# Refining a nanobody against a DUF3783 protein

The target is a DUF3783 domain-containing protein from Shuttleworthia.

Target sequence: MTRKLLLFCVDQDRLREIRRLAQRMDIEVVRIERPGYWQKLGYLAKMTGFTEESRVYMGAEFPEEMMLMVGFGSRDLDWFLAAWKETGLPPVRLKAMATQTNLQWSPVALFQELFEEDRQMRFGS

Starting nanobody, numbered sequentially along the chain: EVQLQASGGGFVQPGGSLRLSCAASGYIFRLLGMGWFRQAPGKEREFVSAISADEGGTTYYADSVKGRFTISRDNSKNTVYLQMNSLRAEDTATYYCAPAAYTRSTNKFVAVGYWGQGTQVTVSS

Every structure and every change in binding described here is computed rather than measured.

## CDR3 at the target loop and CDR1 at the helix

The first variant carries S105D in the binder's CDR3, and its likely effect is stronger predicted binding. S105 has no lasting contact with the target, whereas D105 just reaches target S54. So light a touch does not clearly explain the gain. This variant becomes the running best.

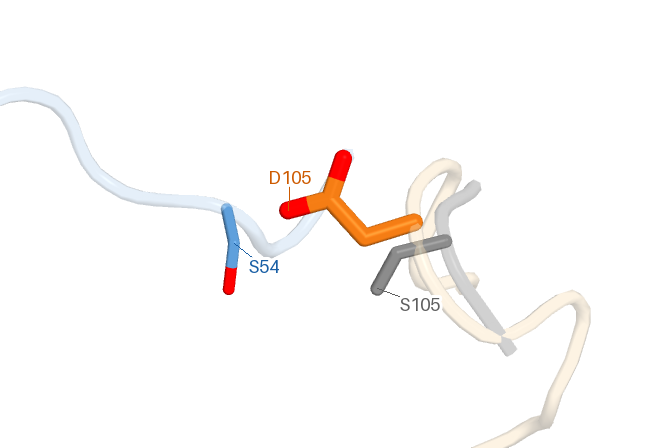
S105D beside target S54, with the old side chain in gray, the new one in orange and the target in blue. These views use one predicted model apiece and draw its polar contacts as dashes; the discussion ignores those that don't recur across predictions.

Taken on its own, I28L in CDR1 is predicted to disfavor binding. I28 rests against V108 and Q112 on a target helix; leucine keeps Q112 but exchanges V108 for F111. The two side chains are isomers, so the loss probably reflects shape, with isoleucine's branch near the backbone fitting this surface better. I28 stays.

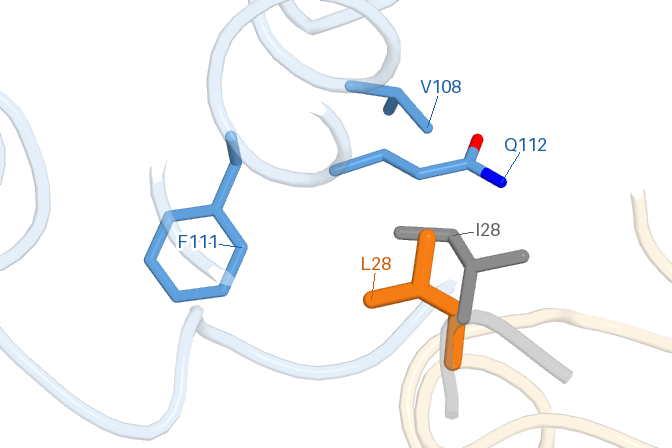
I28L with target V108, F111 and Q112.

The binder with A101E in CDR3 is predicted to underperform the running best by a wide margin. A101 lies against target R55, which might seem a natural partner for an acid. The variant has no reliable modelled placement, however, so its contacts cannot explain the loss. Alanine is retained.

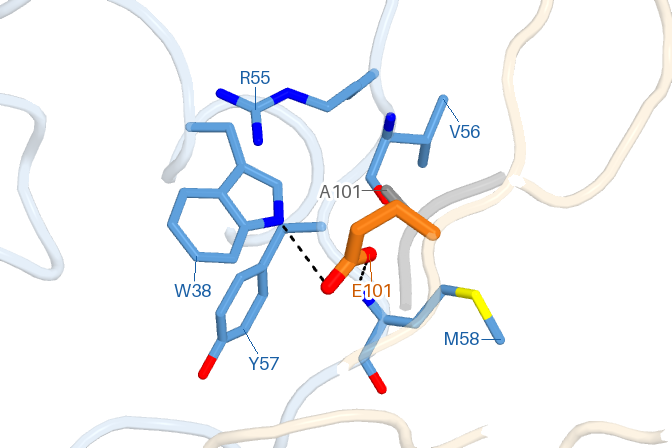
A101E with target W38 and R55 through M58.

T103D, also in CDR3, appears beneficial to predicted binding. T103 leans on target R55; aspartate keeps that contact, settles against target S54 and forms a hydrogen bond with it. Binder D105 also sits more firmly against S54. The new bond, perhaps helped by a negative charge near R55, plausibly steadies the two loops against each other. T103D joins S105D in the running best.

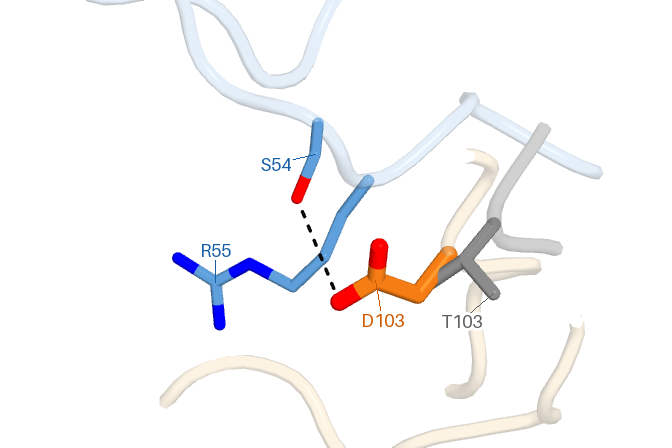
T103D with target S54 and R55.

## CDR2 and the flanks of the interface

As a variant of the running best, A53S in CDR2 with G113Q in CDR3 is expected to be about equally effective. A53 lies against target G59 and A60, while serine instead hydrogen bonds to the A60 backbone. Binder position 113 only grazes target R55, before and after. A hydrogen bond need not bring a net gain, since polar groups give up water to form it. Neither replacement is kept.

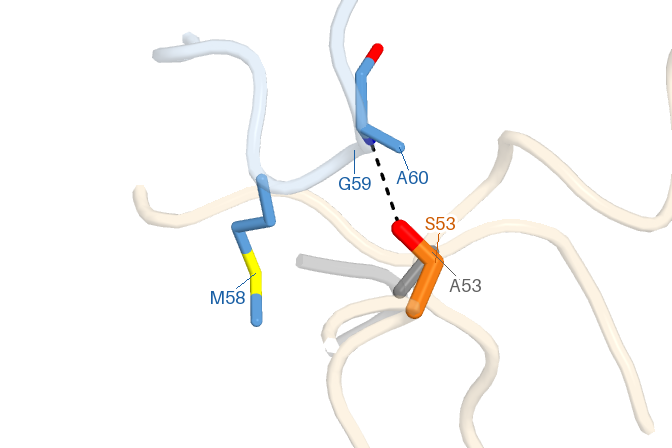
A53S with target M58, G59 and A60.

The likely effect of Y27E in CDR1 is that predicted binding gets neither stronger nor weaker. The tyrosine contacts target P63 and F115. Glutamate keeps F115, gives up P63 and forms a salt bridge with target R119, so the charge pair may roughly repay the lost ring packing. Y27 remains.

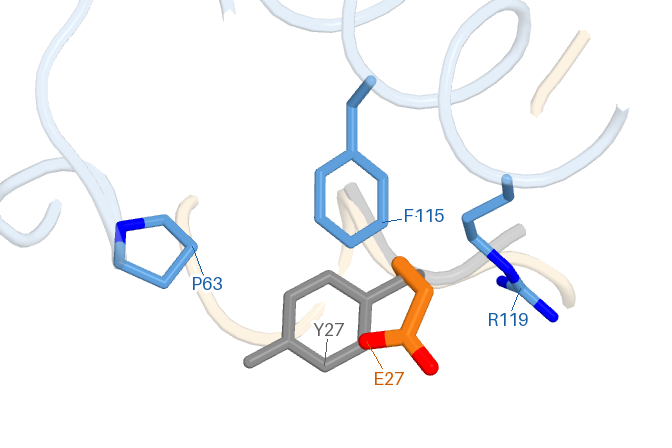
Y27E with target P63, F115 and R119.

Taken on its own, A53W appears binding-neutral in the prediction. Tryptophan meets the same target residues as alanine, G59 and A60, while binder L31 loses its contact with target F111. There seems to be room for a large side chain here, although any benefit may be offset by the disturbance in CDR1. The running best is unchanged.

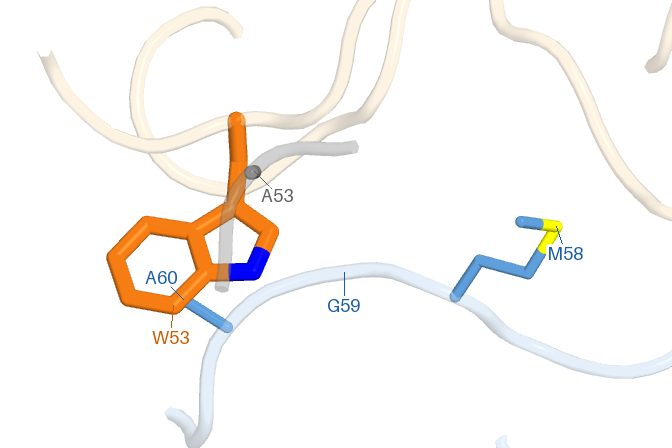
A53W with target M58, G59 and A60.

The binder with A53M is predicted to outbind the running best. Methionine preserves the contacts with target G59 and A60, and its backbone now hydrogen bonds to that of target M58. Nearby, binder L32 gains a contact with target Y57, and binder S52 with target M58. A flexible nonpolar chain may let the surfaces settle together in a way that small serine and rigid tryptophan do not. A53M is carried forward.

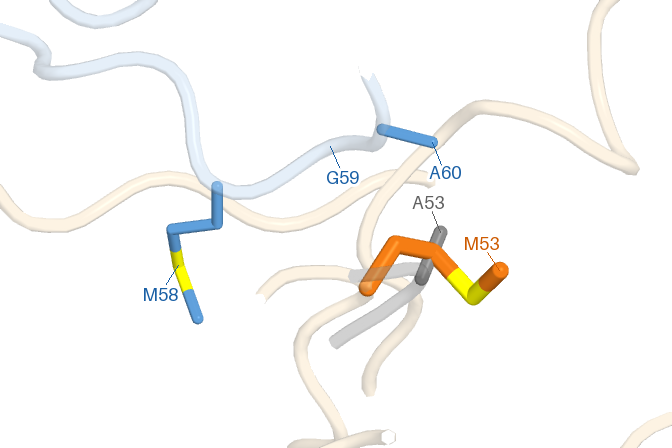
A53M with target M58, G59 and A60.

## Around target M58 and R55

The pairing of G33A in CDR1 with A100V in CDR3 appears beneficial to computed binding. G33 only skims target M58 and G59, whereas alanine's methyl group gives it a definite contact with M58. A100 brushes target W38 and M58, and valine keeps only the faint M58 contact. Closer packing around M58 is a reasonable explanation, but neither replacement is tested alone, so the credit belongs to the pair. Both enter the running best.

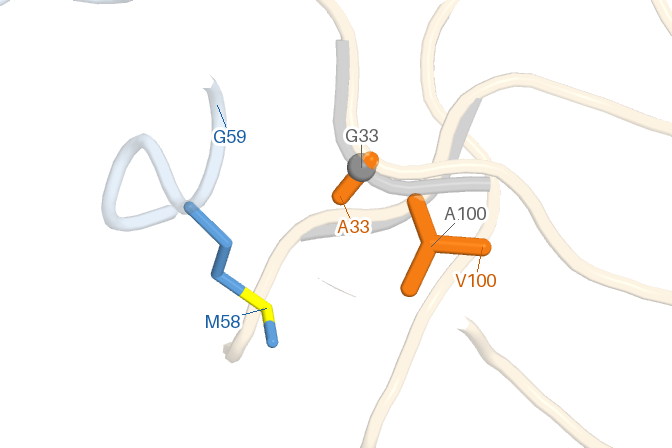
G33A and A100V with target M58 and G59.

As a variant of the running best, A101D is predicted to be a much weaker binder. Alanine sits against target R55, but with aspartate the complex cannot be modelled with confidence. Shortening the acid therefore does not avoid the loss seen with glutamate, which suggests that the position tolerates negative charge or added bulk poorly. A101 stays.

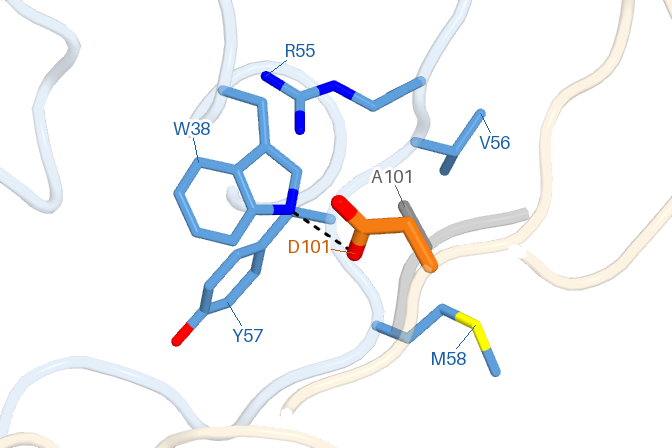
A101D with target W38 and R55 through M58.

The expected effect of S52L in CDR2 is that binding stays about the same. Leucine contacts target M58 just as serine does, but binder Y60 in the framework and F109 in CDR3 both lose touch with that methionine. The larger side chain seems to redistribute the packing without improving it, and it is not adopted.

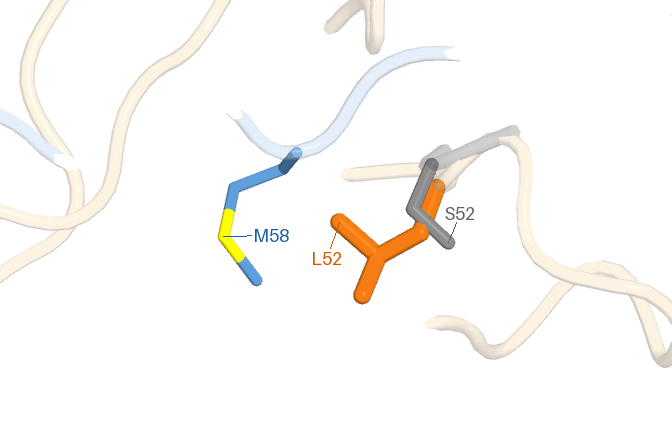
S52L with target M58.

Taken together, G57E in CDR2 and A101E in CDR3 are predicted to disfavor binding strongly. Binder position 57 makes no persistent target contact with either residue. E101 keeps alanine's contact with target R55, forms a salt bridge to it and also reaches target W38. These attractive-looking contacts do not explain the loss. The earlier result for A101E alone makes it the likelier cause, though G57E may contribute. Both are discarded.

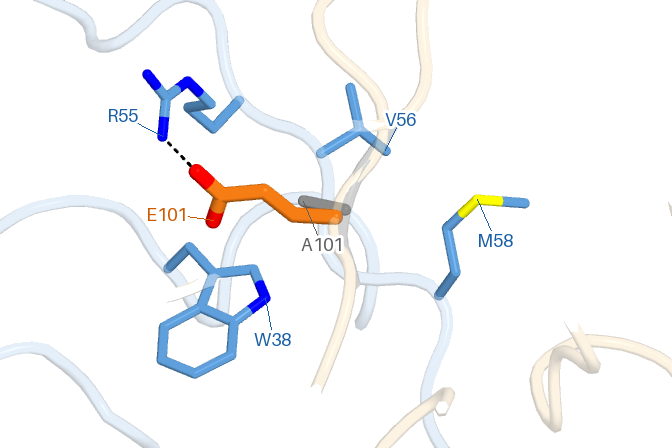
A101E with target W38, R55, V56 and M58.

The binder with S52N in CDR2 and Y102F in CDR3 roughly matches the running best in predicted binding. Both positions still contact target M58, although binder Y60 no longer does. F102 also retains the hydrogen bond to target V56, which runs between backbones and does not involve the tyrosine hydroxyl. That hydroxyl seems dispensable, at least in this pairing. Neither replacement is carried forward.

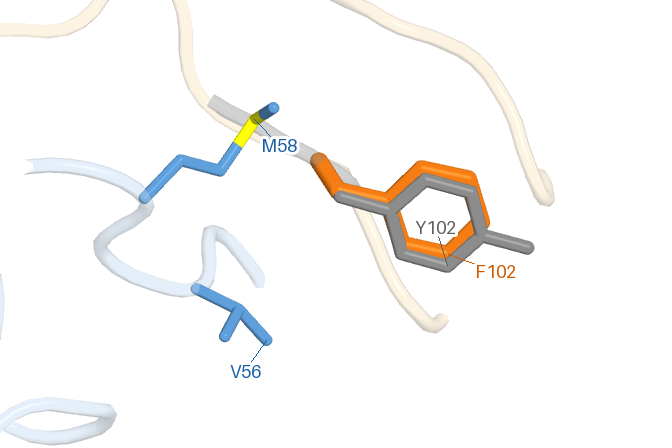
Y102F with target V56 and M58.

## Target W38, the helix and the neighboring loop

V112I in CDR3 appears inconsequential for modelled binding. Valine rests on target W38, and isoleucine, one carbon larger, reaches target R55 as well. The extra contact apparently adds little to what either branched side chain already provides. V112 is retained.

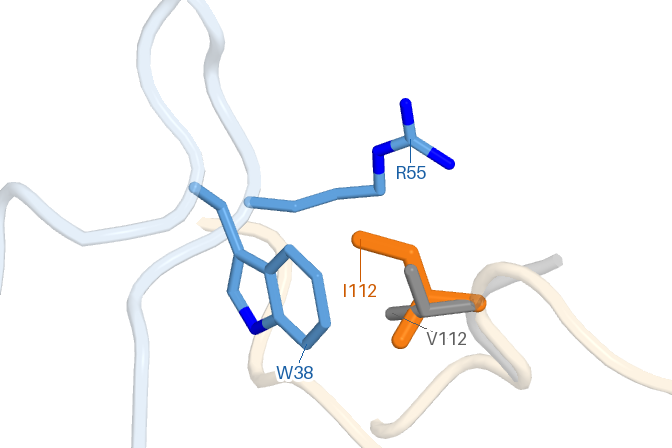
V112I with target W38 and R55.

As a variant of the running best, I28Y is expected to be a far weaker binder. Tyrosine still meets target V108 and Q112, but elsewhere in CDR1, L31 loses target P63 and L32 loses target V108. The bulky ring may push its neighbors out of place. Together with the leucine result, this suggests that the site favors the particular shape of isoleucine, which stays.

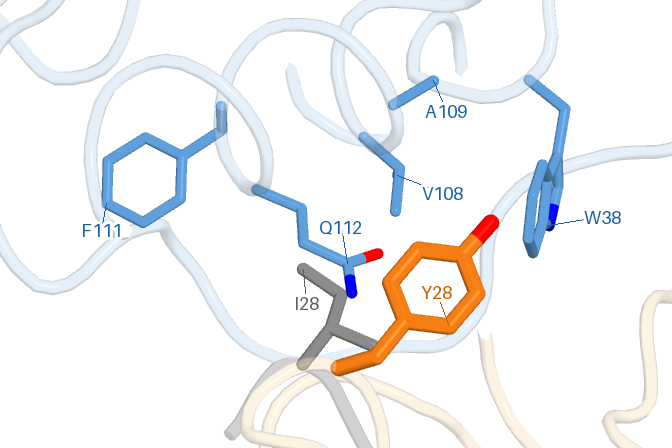
I28Y with target W38, V108, A109, F111 and Q112.

The likely effect of L32S in CDR1 is that predicted binding gets much weaker. Leucine spans target W38, Y57 and V108, drawing on residues far apart in sequence. Serine loses all of these and merely brushes target G59, while binder S52 loses its contact with target M58. A small polar group probably leaves this hydrophobic patch unfilled. L32 is kept.

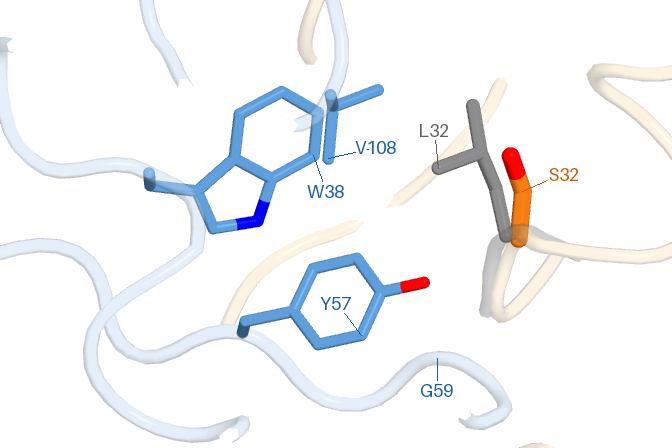
L32S with target W38, Y57, G59 and V108.

Taken on its own, S52K in CDR2 appears neutral for predicted binding. Lysine takes over serine's contact with target M58, while binder M53 loses both its backbone hydrogen bond to M58 and its contact with target G59. The long lysine chain may compensate, or those interactions may be only part of what M53 offers. The running best keeps S52.

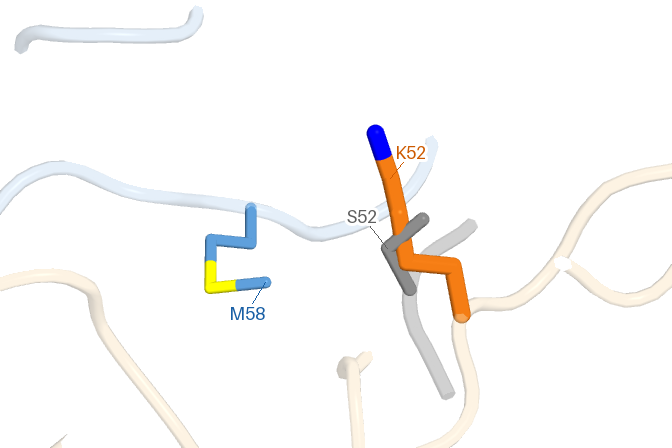
S52K with target M58.

## The whole interface

The best design overall carries G33A, A53M, A100V, T103D and S105D. It is predicted to bind far better than the starting nanobody, and its interface is modelled with confidence.

Final sequence: EVQLQASGGGFVQPGGSLRLSCAASGYIFRLLAMGWFRQAPGKEREFVSAISMDEGGTTYYADSVKGRFTISRDNSKNTVYLQMNSLRAEDTATYYCAPVAYDRDTNKFVAVGYWGQGTQVTVSS

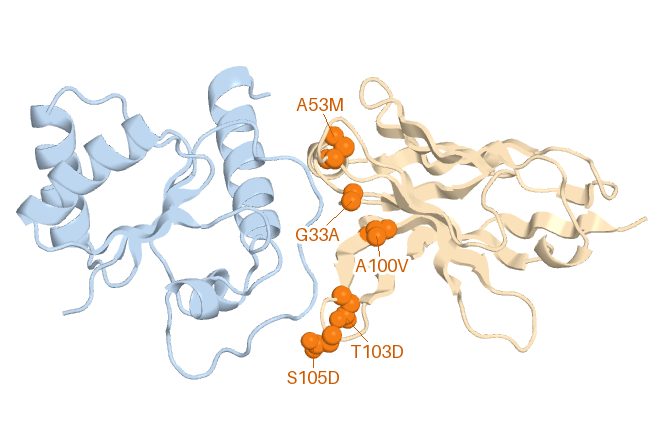
The final complex, with the target in pale blue, the binder in pale orange and the side chains that differ from the start as orange spheres.

The predictions favor a binder whose CDR1 presents well-fitted hydrophobic side chains. Binder position 28 does best with isoleucine against target V108 and Q112, and position 32 with leucine across target W38, Y57 and V108. Binder L31, which is never varied, hydrogen bonds through its backbone to target Y57 and A60 and lies against F62, P63 and F111.

Around target M58, the predictions favor close nonpolar packing. Methionine is the best residue tried at binder position 53, and A33 and V100 help as a pair. Binder S52, Y60, Y102 and F109 also surround M58.

Along target E52 to V56, they favor polar contacts from CDR3, with aspartates at binder positions 103 and 105 beside target S54. In the final model, binder R104 forms a salt bridge with target E52 and hydrogen bonds to the backbone of E53 and S54, while binder Y102 pairs its backbone with target V56.

Binder positions 27, 52, 102 and 112 accept the replacements tried without a clear predicted gain. The changes to avoid are leucine or tyrosine at 28, a small polar residue at 32, and an acid at 101, where the predictions favor alanine even though target R55 is within reach of a salt bridge.